# Fitting a helical minibinder to an ImmA/IrrE family metallo-endopeptidase

The site on this ImmA/IrrE family metallo-endopeptidase, from a Peptococcaceae bacterium, poses a problem of mixed chemistry. Its strands expose aromatic, aliphatic and hydroxyl-bearing side chains, while the adjoining loops carry charges of both signs. A binder must cover the nonpolar surface and compensate any polar groups that it strips of water.

Target sequence: MIQLHWAINRAFEVLEKYDLWDTYVGLRQLRMICDNQDVYYTTFPFRGRIRERYVRTSDDIKVLTVDRRALGDTAMHKHLIAHGLGHHFLHQGNHCHLHTLYLDKQEIEAEQFAAVLLVPPGVLRSEDSWTPKKIALRCRVPTNVAARRFRIMERVGM

Starting minibinder, 83 residues: MSLKEELREVLKRVVKKAGFKLSDEEIDEIAEVVSKIMASKISIDSIAVLIVFYIRLLNEDSGNDEPSAEVLKALVKKVFEEL

Computed backbone of the complex, before any changes:
Amino acid sequence: MIQLHWAINRAFEVLEKYDLWDTYVGLRQLRMICDNQDVYYTTFPFRGRIRERYVRTSDDIKVLTVDRRALGDTAMHKHLIAHGLGHHFLHQGNHCHLHTLYLDKQEIEAEQFAAVLLVPPGVLRSEDSWTPKKIALRCRVPTNVAARRFRIMERVGM
Amino acid sequence: MSLKEELREVLKRVVKKAGFKLSDEEIDEIAEVVSKIMASKISIDSIAVLIVFYIRLLNEDSGNDEPSAEVLKALVKKVFEEL
């Protein structure tokens, strides 16, 4: 659980900063976070298996690019933005995009961040019985994200 | 000449010199995205990073041989300075 601890805490900090602790986090909220963080959001016709990419230049130009094919699937679209914001909040300031040595760990951290950001603790506290399926429907997230969030709730209690 | 048109010209020269192909539509997509990001003044280095970034997104899974990101970035900067 070592690698999950600080990514989860960072997501909590972001939820508090933007007053999202007990609200639905939709595309509008995610785009507001991008705008406030000076992260330029755009779409592009990706070709391979990758559907989202975050890049930060030496001039501190921050760009989050989402695959145009995902725009018709709100759950996937939200997931891609939240994942890219994970890289922004967790990996900002210490590394440029050239630090690929920790790629697998960084992807896990970004996924944990995204699951918490998209399914805030206050939303989960509103009921006593959750399943991954119920989380996915209530918060409009992909099933794998909901399953991850469910496991986080079991381990951390929120 | 608009920024987008300038970027289109840079891209045409880069792909020709680098020995791979992008369609006119692919070049337009990269030029459009990068020109919109440049709402404020940014360095040629950042422009080159962004251009190479989008080229590689288009070439992912293509199986085509393309120069390394470092080679492409240097080429973009060189072509930009020639204009």

All structures and binding effects described here are computed, not measured. Each trial makes one mutation in the working design, the best binder so far.

## 1. Lysine 21 to aspartate

Binder Lys21 lies in a loop and has no lasting target contact. Following the mutation, the complex shows impaired predicted binding. Asp21 only grazes target Arg47, while binder Glu26, Val33 and Ile42 lose packing. These losses may outweigh a new backbone hydrogen bond from binder Leu58 to target Arg47. Lysine stays.

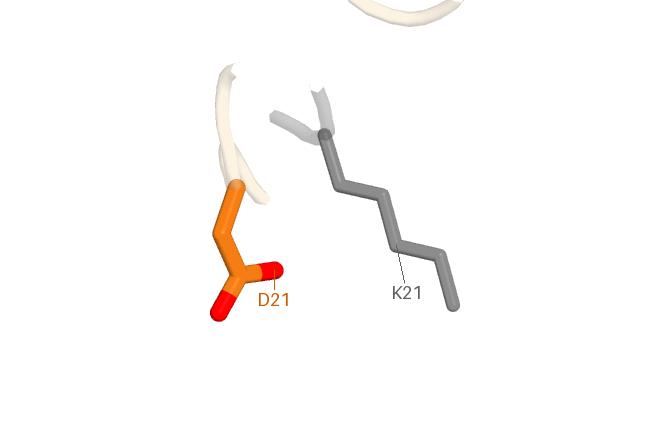
Lysine 21 to aspartate, with the old side chain gray and the new orange; target residues, blue in these close-ups, are here too distant to appear. Only one of the repeated predictions is pictured each time, with dashes for its possible hydrogen bonds; the text goes by what most predictions agree on, which may be fewer bonds.

## 2. Serine 43 to asparagine

Binder Ser43, in a loop, hydrogen-bonds to target Asp59 through both backbone and side chain. Given asparagine, the variant is expected to roughly equal the working design. The side-chain bond survives, the backbone bond goes, and packing gains and losses elsewhere may cancel. The mutation is set aside.

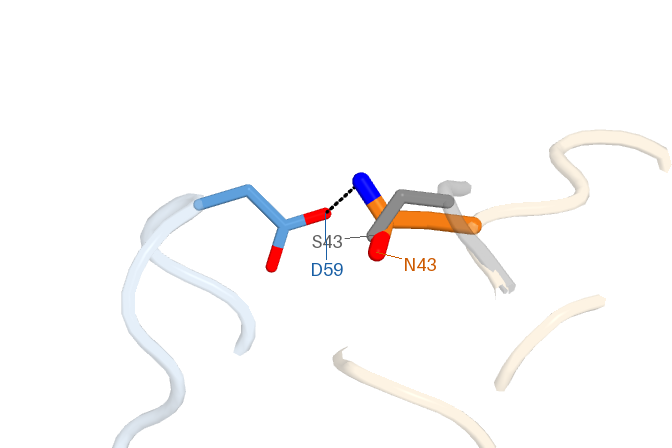
Serine 43 to asparagine, beside target Asp59.

## 3. Leucine 3 to tyrosine

Binder Leu3, in helix 1, has no persistent partner on the target. In the prediction, the tyrosine variant looks like a better binder than the working design. Tyr3 also lacks a partner. Around target Arg47, binder Leu58 gains a backbone hydrogen bond, while it and binder Glu26 lose packing. That bond also appears in trial 1, so the contacts do not readily explain the gain. Tyr3 is carried forward.

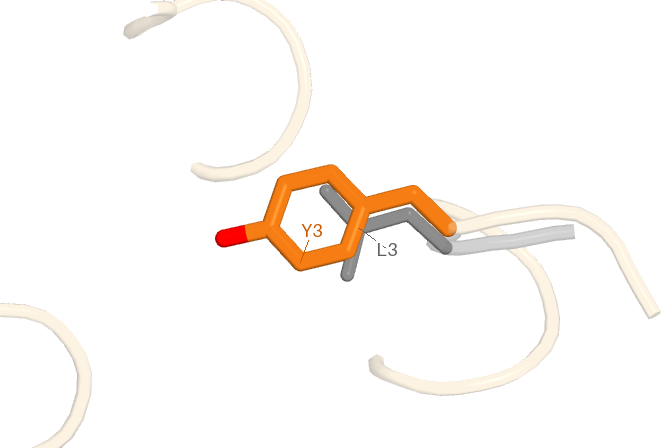
Leucine 3 to tyrosine, with no target residue near enough to draw.

## 4. Serine 43 to histidine

Binder Ser43 still holds target Asp59 by backbone and side-chain hydrogen bonds. Predicted binding with histidine improves. His43 rests against Asp59 without those bonds, and binder Val33, Met38 and Val49 gain contact with target Thr42, Ile61 and Leu98, respectively, although binder Leu50 leaves target Thr57. Asparagine also brings the Val33 and Met38 contacts, so the ring's own packing may be what matters. His43 joins the working design.

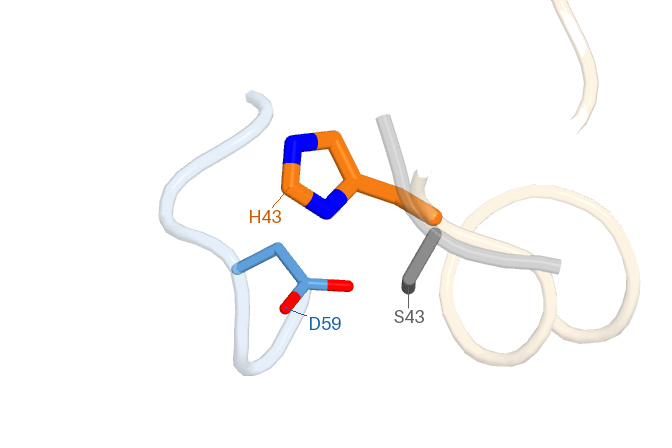
Serine 43 to histidine, beside target Asp59.

## 5. Aspartate 45 to asparagine

Binder Asp45, in helix 3, just brushes target Asp59. The asparagine variant is a far weaker predicted hit than the working design. Asn45 makes similarly faint contact. Elsewhere, binder Glu60 exchanges a hydrogen bond to the backbone of target Arg49 for a salt bridge with target Arg53. That exchange may be costly, but the local contacts leave so large a loss unexplained. Aspartate stays.

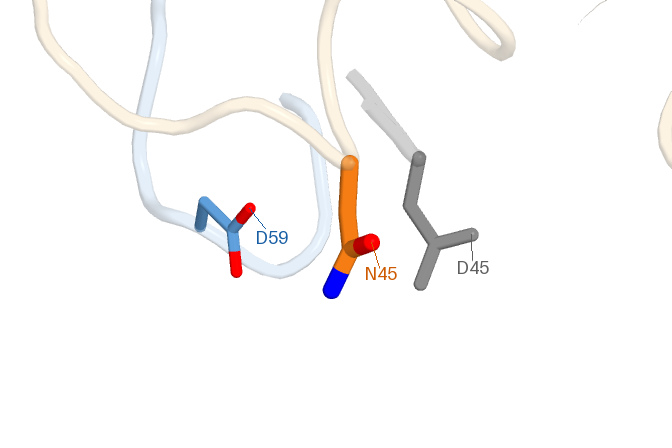
Aspartate 45 to asparagine, near target Asp59.

## 6. Phenylalanine 53 to threonine

Binder Phe53, in helix 3, lies against target Arg53 and Val55. Following the mutation, the binder is predicted to bind more tightly. Thr53 scarcely reaches either residue; binder Leu57 gains contact with target Ile50, and contacts with target Leu98 disappear. Removing the bulky ring may let the helix settle better against the target's loop. Thr53 is kept.

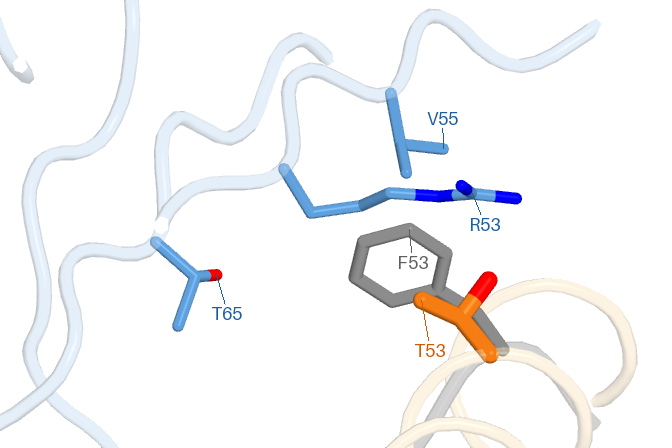
Phenylalanine 53 to threonine, with target Arg53, Val55 and Thr65.

## 7. Isoleucine 30 to valine

Binder Ile30, in helix 2, leans on target Phe44. With valine, the modelled complex shows essentially unchanged binding. Val30 still meets the ring, suggesting that the extra carbon is dispensable. The working design retains isoleucine.

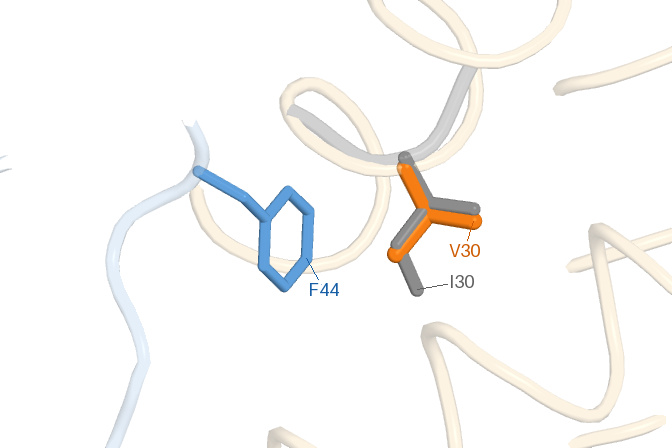
Isoleucine 30 to valine, beside target Phe44.

## 8. Serine 46 to aspartate

Binder Ser46, in helix 3, nestles against target Thr57 and Asp59 and hydrogen-bonds to both. Given aspartate, the variant is expected to fall short of the working design. Asp46 keeps the Thr57 bond but brings a negative charge close to Asp59, which loses its hydrogen bond and its packing with binder His43. Repulsion and added bulk probably both contribute. Serine stays.

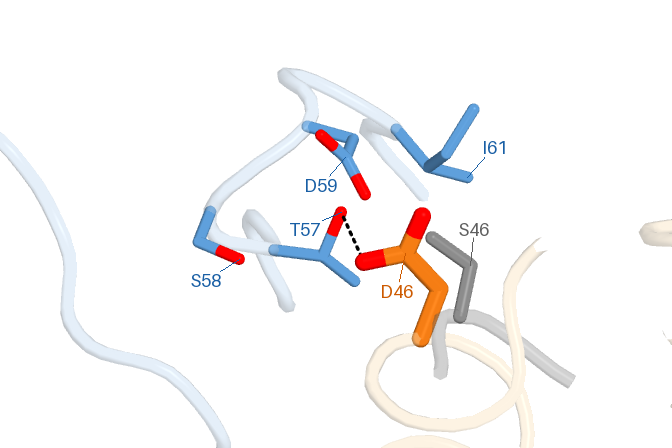
Serine 46 to aspartate, among target Thr57, Ser58, Asp59 and Ile61.

## 9. Alanine 39 to glutamine

Binder Ala39 occupies a loop with no sustained target contact. In the model, the glutamine variant looks like neither a better nor a worse binder. The longer polar side chain finds no partner either, and is not adopted.

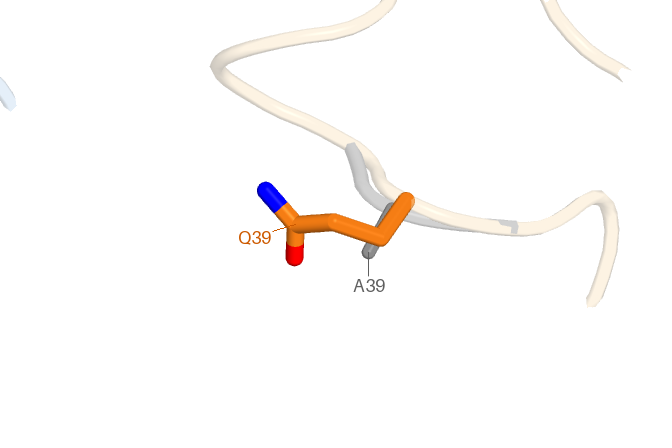
Alanine 39 to glutamine, with no target residue in drawing range.

## 10. Serine 46 to asparagine

Binder Ser46 offers its small hydroxyl to target Thr57 and Asp59. Predicted binding with asparagine worsens. Asn46 hydrogen-bonds to both, yet binder His43 loses its packing on Asp59, and binder Leu57 leaves target Ile50. Since a neutral amide also disturbs His43, size seems to matter apart from charge. Serine is retained.

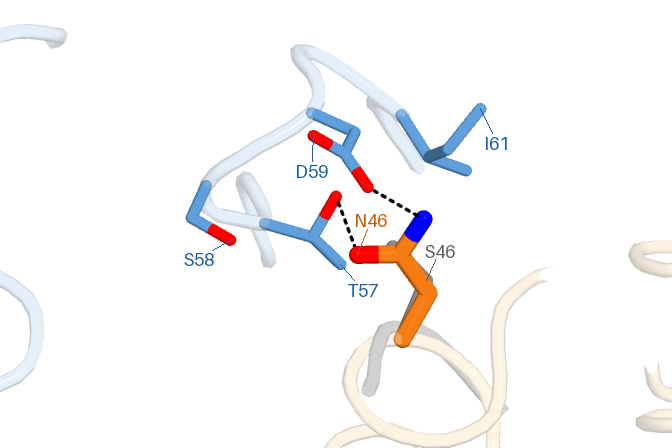
Serine 46 to asparagine, among target Thr57, Ser58, Asp59 and Ile61.

## 11. Aspartate 61 to glutamate

Binder Asp61, in a loop, makes glancing contact with target Arg47. The glutamate variant is a predicted hit comparable to the working design. Glu61 has no stable contact, so the original one probably contributes little. Aspartate remains.

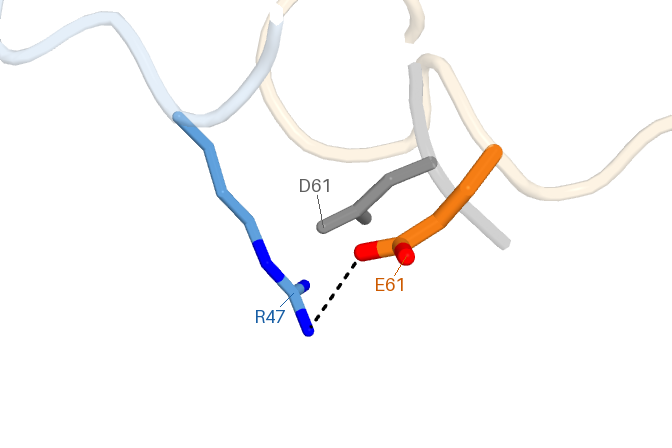
Aspartate 61 to glutamate, with target Arg47.

## 12. Alanine 39 to lysine

The binder's loop residue Ala39 has no regular target partner. With lysine there, the binder is predicted to bind about as tightly as before. The added positive charge engages nothing, consistent with a position outside the interface. Alanine stays.

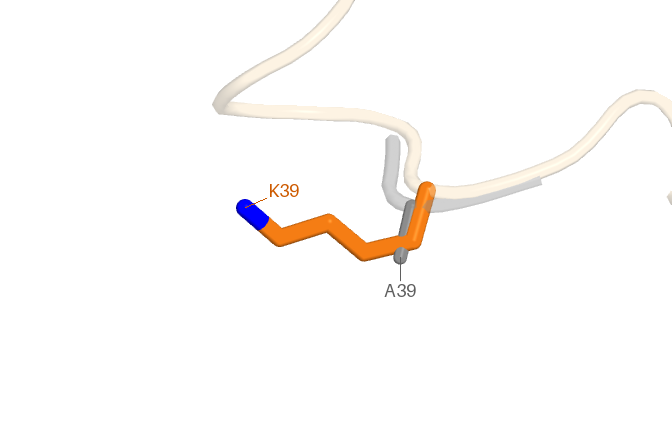
Alanine 39 to lysine, with no target residue close enough to show.

## 13. Glutamate 29 to leucine

Binder Glu29, in helix 2, touches target Pro45 and forms a salt bridge with target Arg68. Following the mutation, the complex shows about the same computed binding. Leu29 covers target Phe44 and Pro45, so nonpolar contact plausibly compensates for the lost ion pair. Glutamate remains.

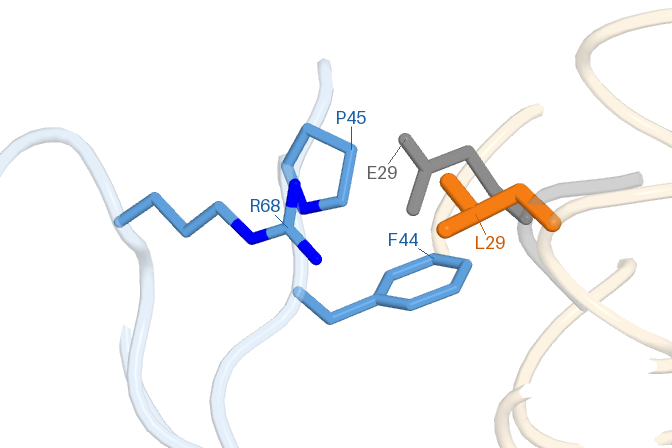
Glutamate 29 to leucine, with target Phe44, Pro45 and Arg68.

## 14. Glutamate 26 to aspartate

Binder Glu26, in helix 2, forms a salt bridge with target Arg47. Given aspartate, the variant is expected to roughly match the working design. The shorter acid preserves the bridge, which apparently tolerates either length. The mutation is not adopted.

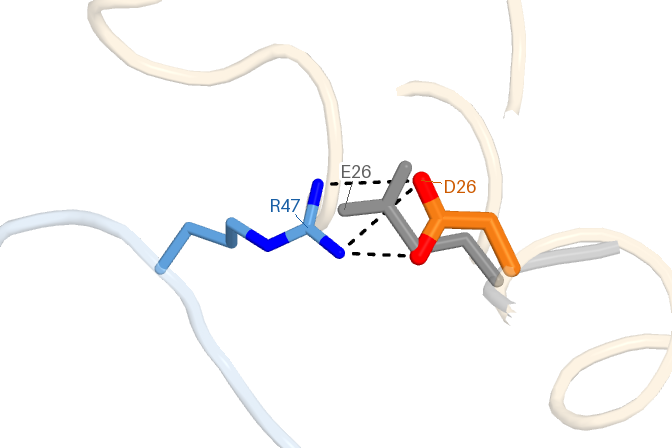
Glutamate 26 to aspartate, beside target Arg47.

## 15. Glutamate 60 to asparagine

The binder's loop residue Glu60 lies against target Gly48 and Ile50 and hydrogen-bonds to the backbone of target Arg49 and Ile50. The modelled asparagine variant looks neither better nor worse. Asn60 only skims target Arg47 and Ile50, but a new backbone-to-backbone hydrogen bond between binder Leu57 and target Arg47 may compensate. Glutamate stays.

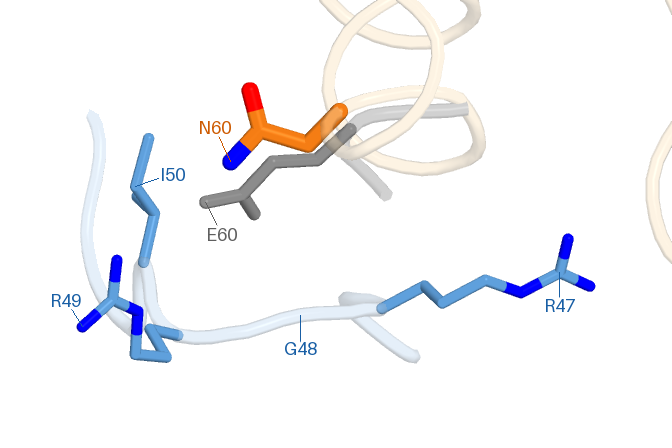
Glutamate 60 to asparagine, with target Arg47, Gly48, Arg49 and Ile50.

## 16. Leucine 57 to isoleucine

Binder Leu57, in helix 3, contacts target Phe44, Phe46 and Ile50. Predicted binding with isoleucine holds. Ile57 keeps both aromatic partners and trades Ile50 for target Arg53, suggesting that either isomer covers this patch adequately. Leucine remains.

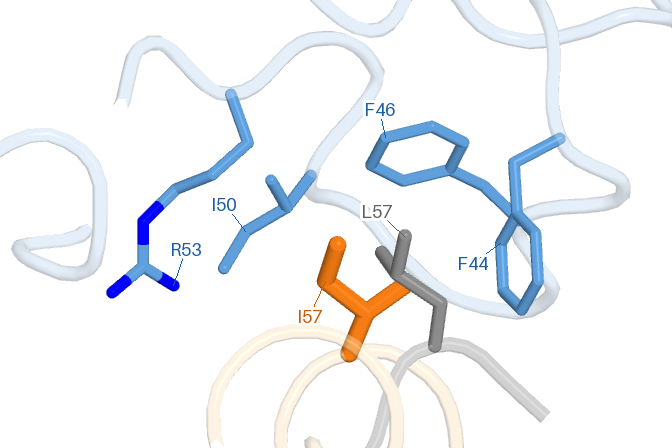
Leucine 57 to isoleucine, with target Phe44, Phe46, Ile50 and Arg53.

## 17. Serine 46 to valine

Binder Ser46 links target Thr57 and Asp59 through hydrogen bonds. Following the change to valine, the binder is predicted to bind far less tightly. The pose shifts, placing Val46 against target Tyr40 and Ile61. Binder Glu29 switches its salt bridge from target Arg68 to target Arg47, and binder Asp45 approaches the like-charged target Asp59. A branched side chain with no hydroxyl probably cannot anchor the original pose. Serine stays.

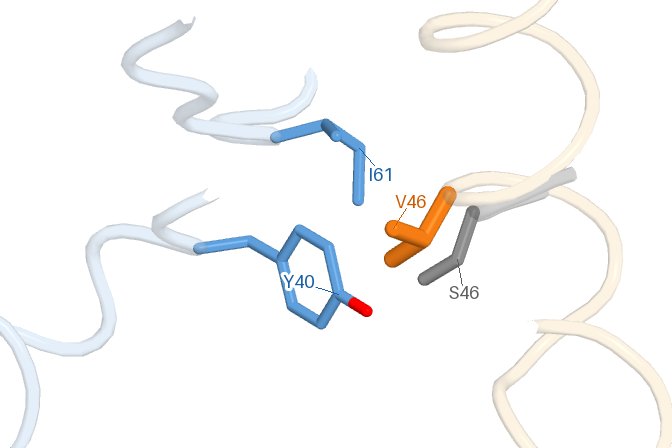
Serine 46 to valine, with the old binder overlaid on the new pose beside target Tyr40 and Ile61.

## The resulting design

The best design overall combines leucine 3 to tyrosine, serine 43 to histidine and phenylalanine 53 to threonine. It is predicted to bind far better than the starting design, and its interface is modelled with confidence.

Final sequence: MSYKEELREVLKRVVKKAGFKLSDEEIDEIAEVVSKIMASKIHIDSIAVLIVTYIRLLNEDSGNDEPSAEVLKALVKKVFEEL

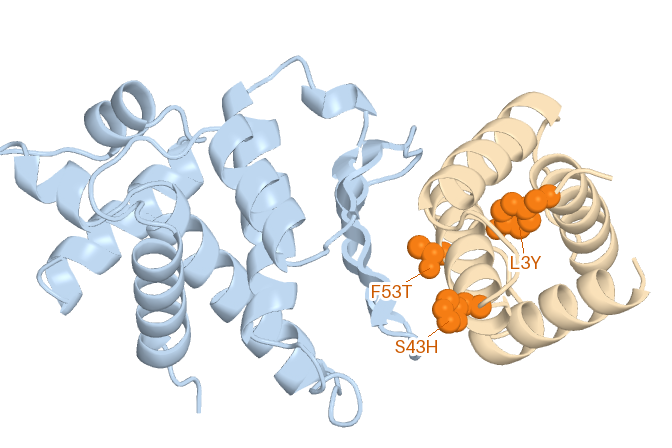
The final complex, with the target pale blue, the binder pale orange and the side chains that differ from the start as orange spheres.

## What this target wants from a binder

The predictions favor a nonpolar face on helices 2 and 3. Binder Ile30, Val33, Tyr54, Leu57 and Leu58 surround target Phe44, with Tyr54 also hydrogen-bonding to target Thr65, while binder Ile37 and Leu50 cover target Val63. Similar aliphatic side chains serve at binder positions 30 and 57. Threonine is preferred to phenylalanine at 53, and tyrosine to leucine at 3, the latter for unclear reasons.

Near target Thr57 and Asp59, the predictions favor a small hydroxyl at binder position 46, histidine at 43 and aspartate at 45. The polar contacts at binder positions 26, 29 and 60 appear more forgiving. The substitutions to avoid are aspartate, asparagine or valine at 46, asparagine at 45 and aspartate at 21, even though the last two hardly meet the target.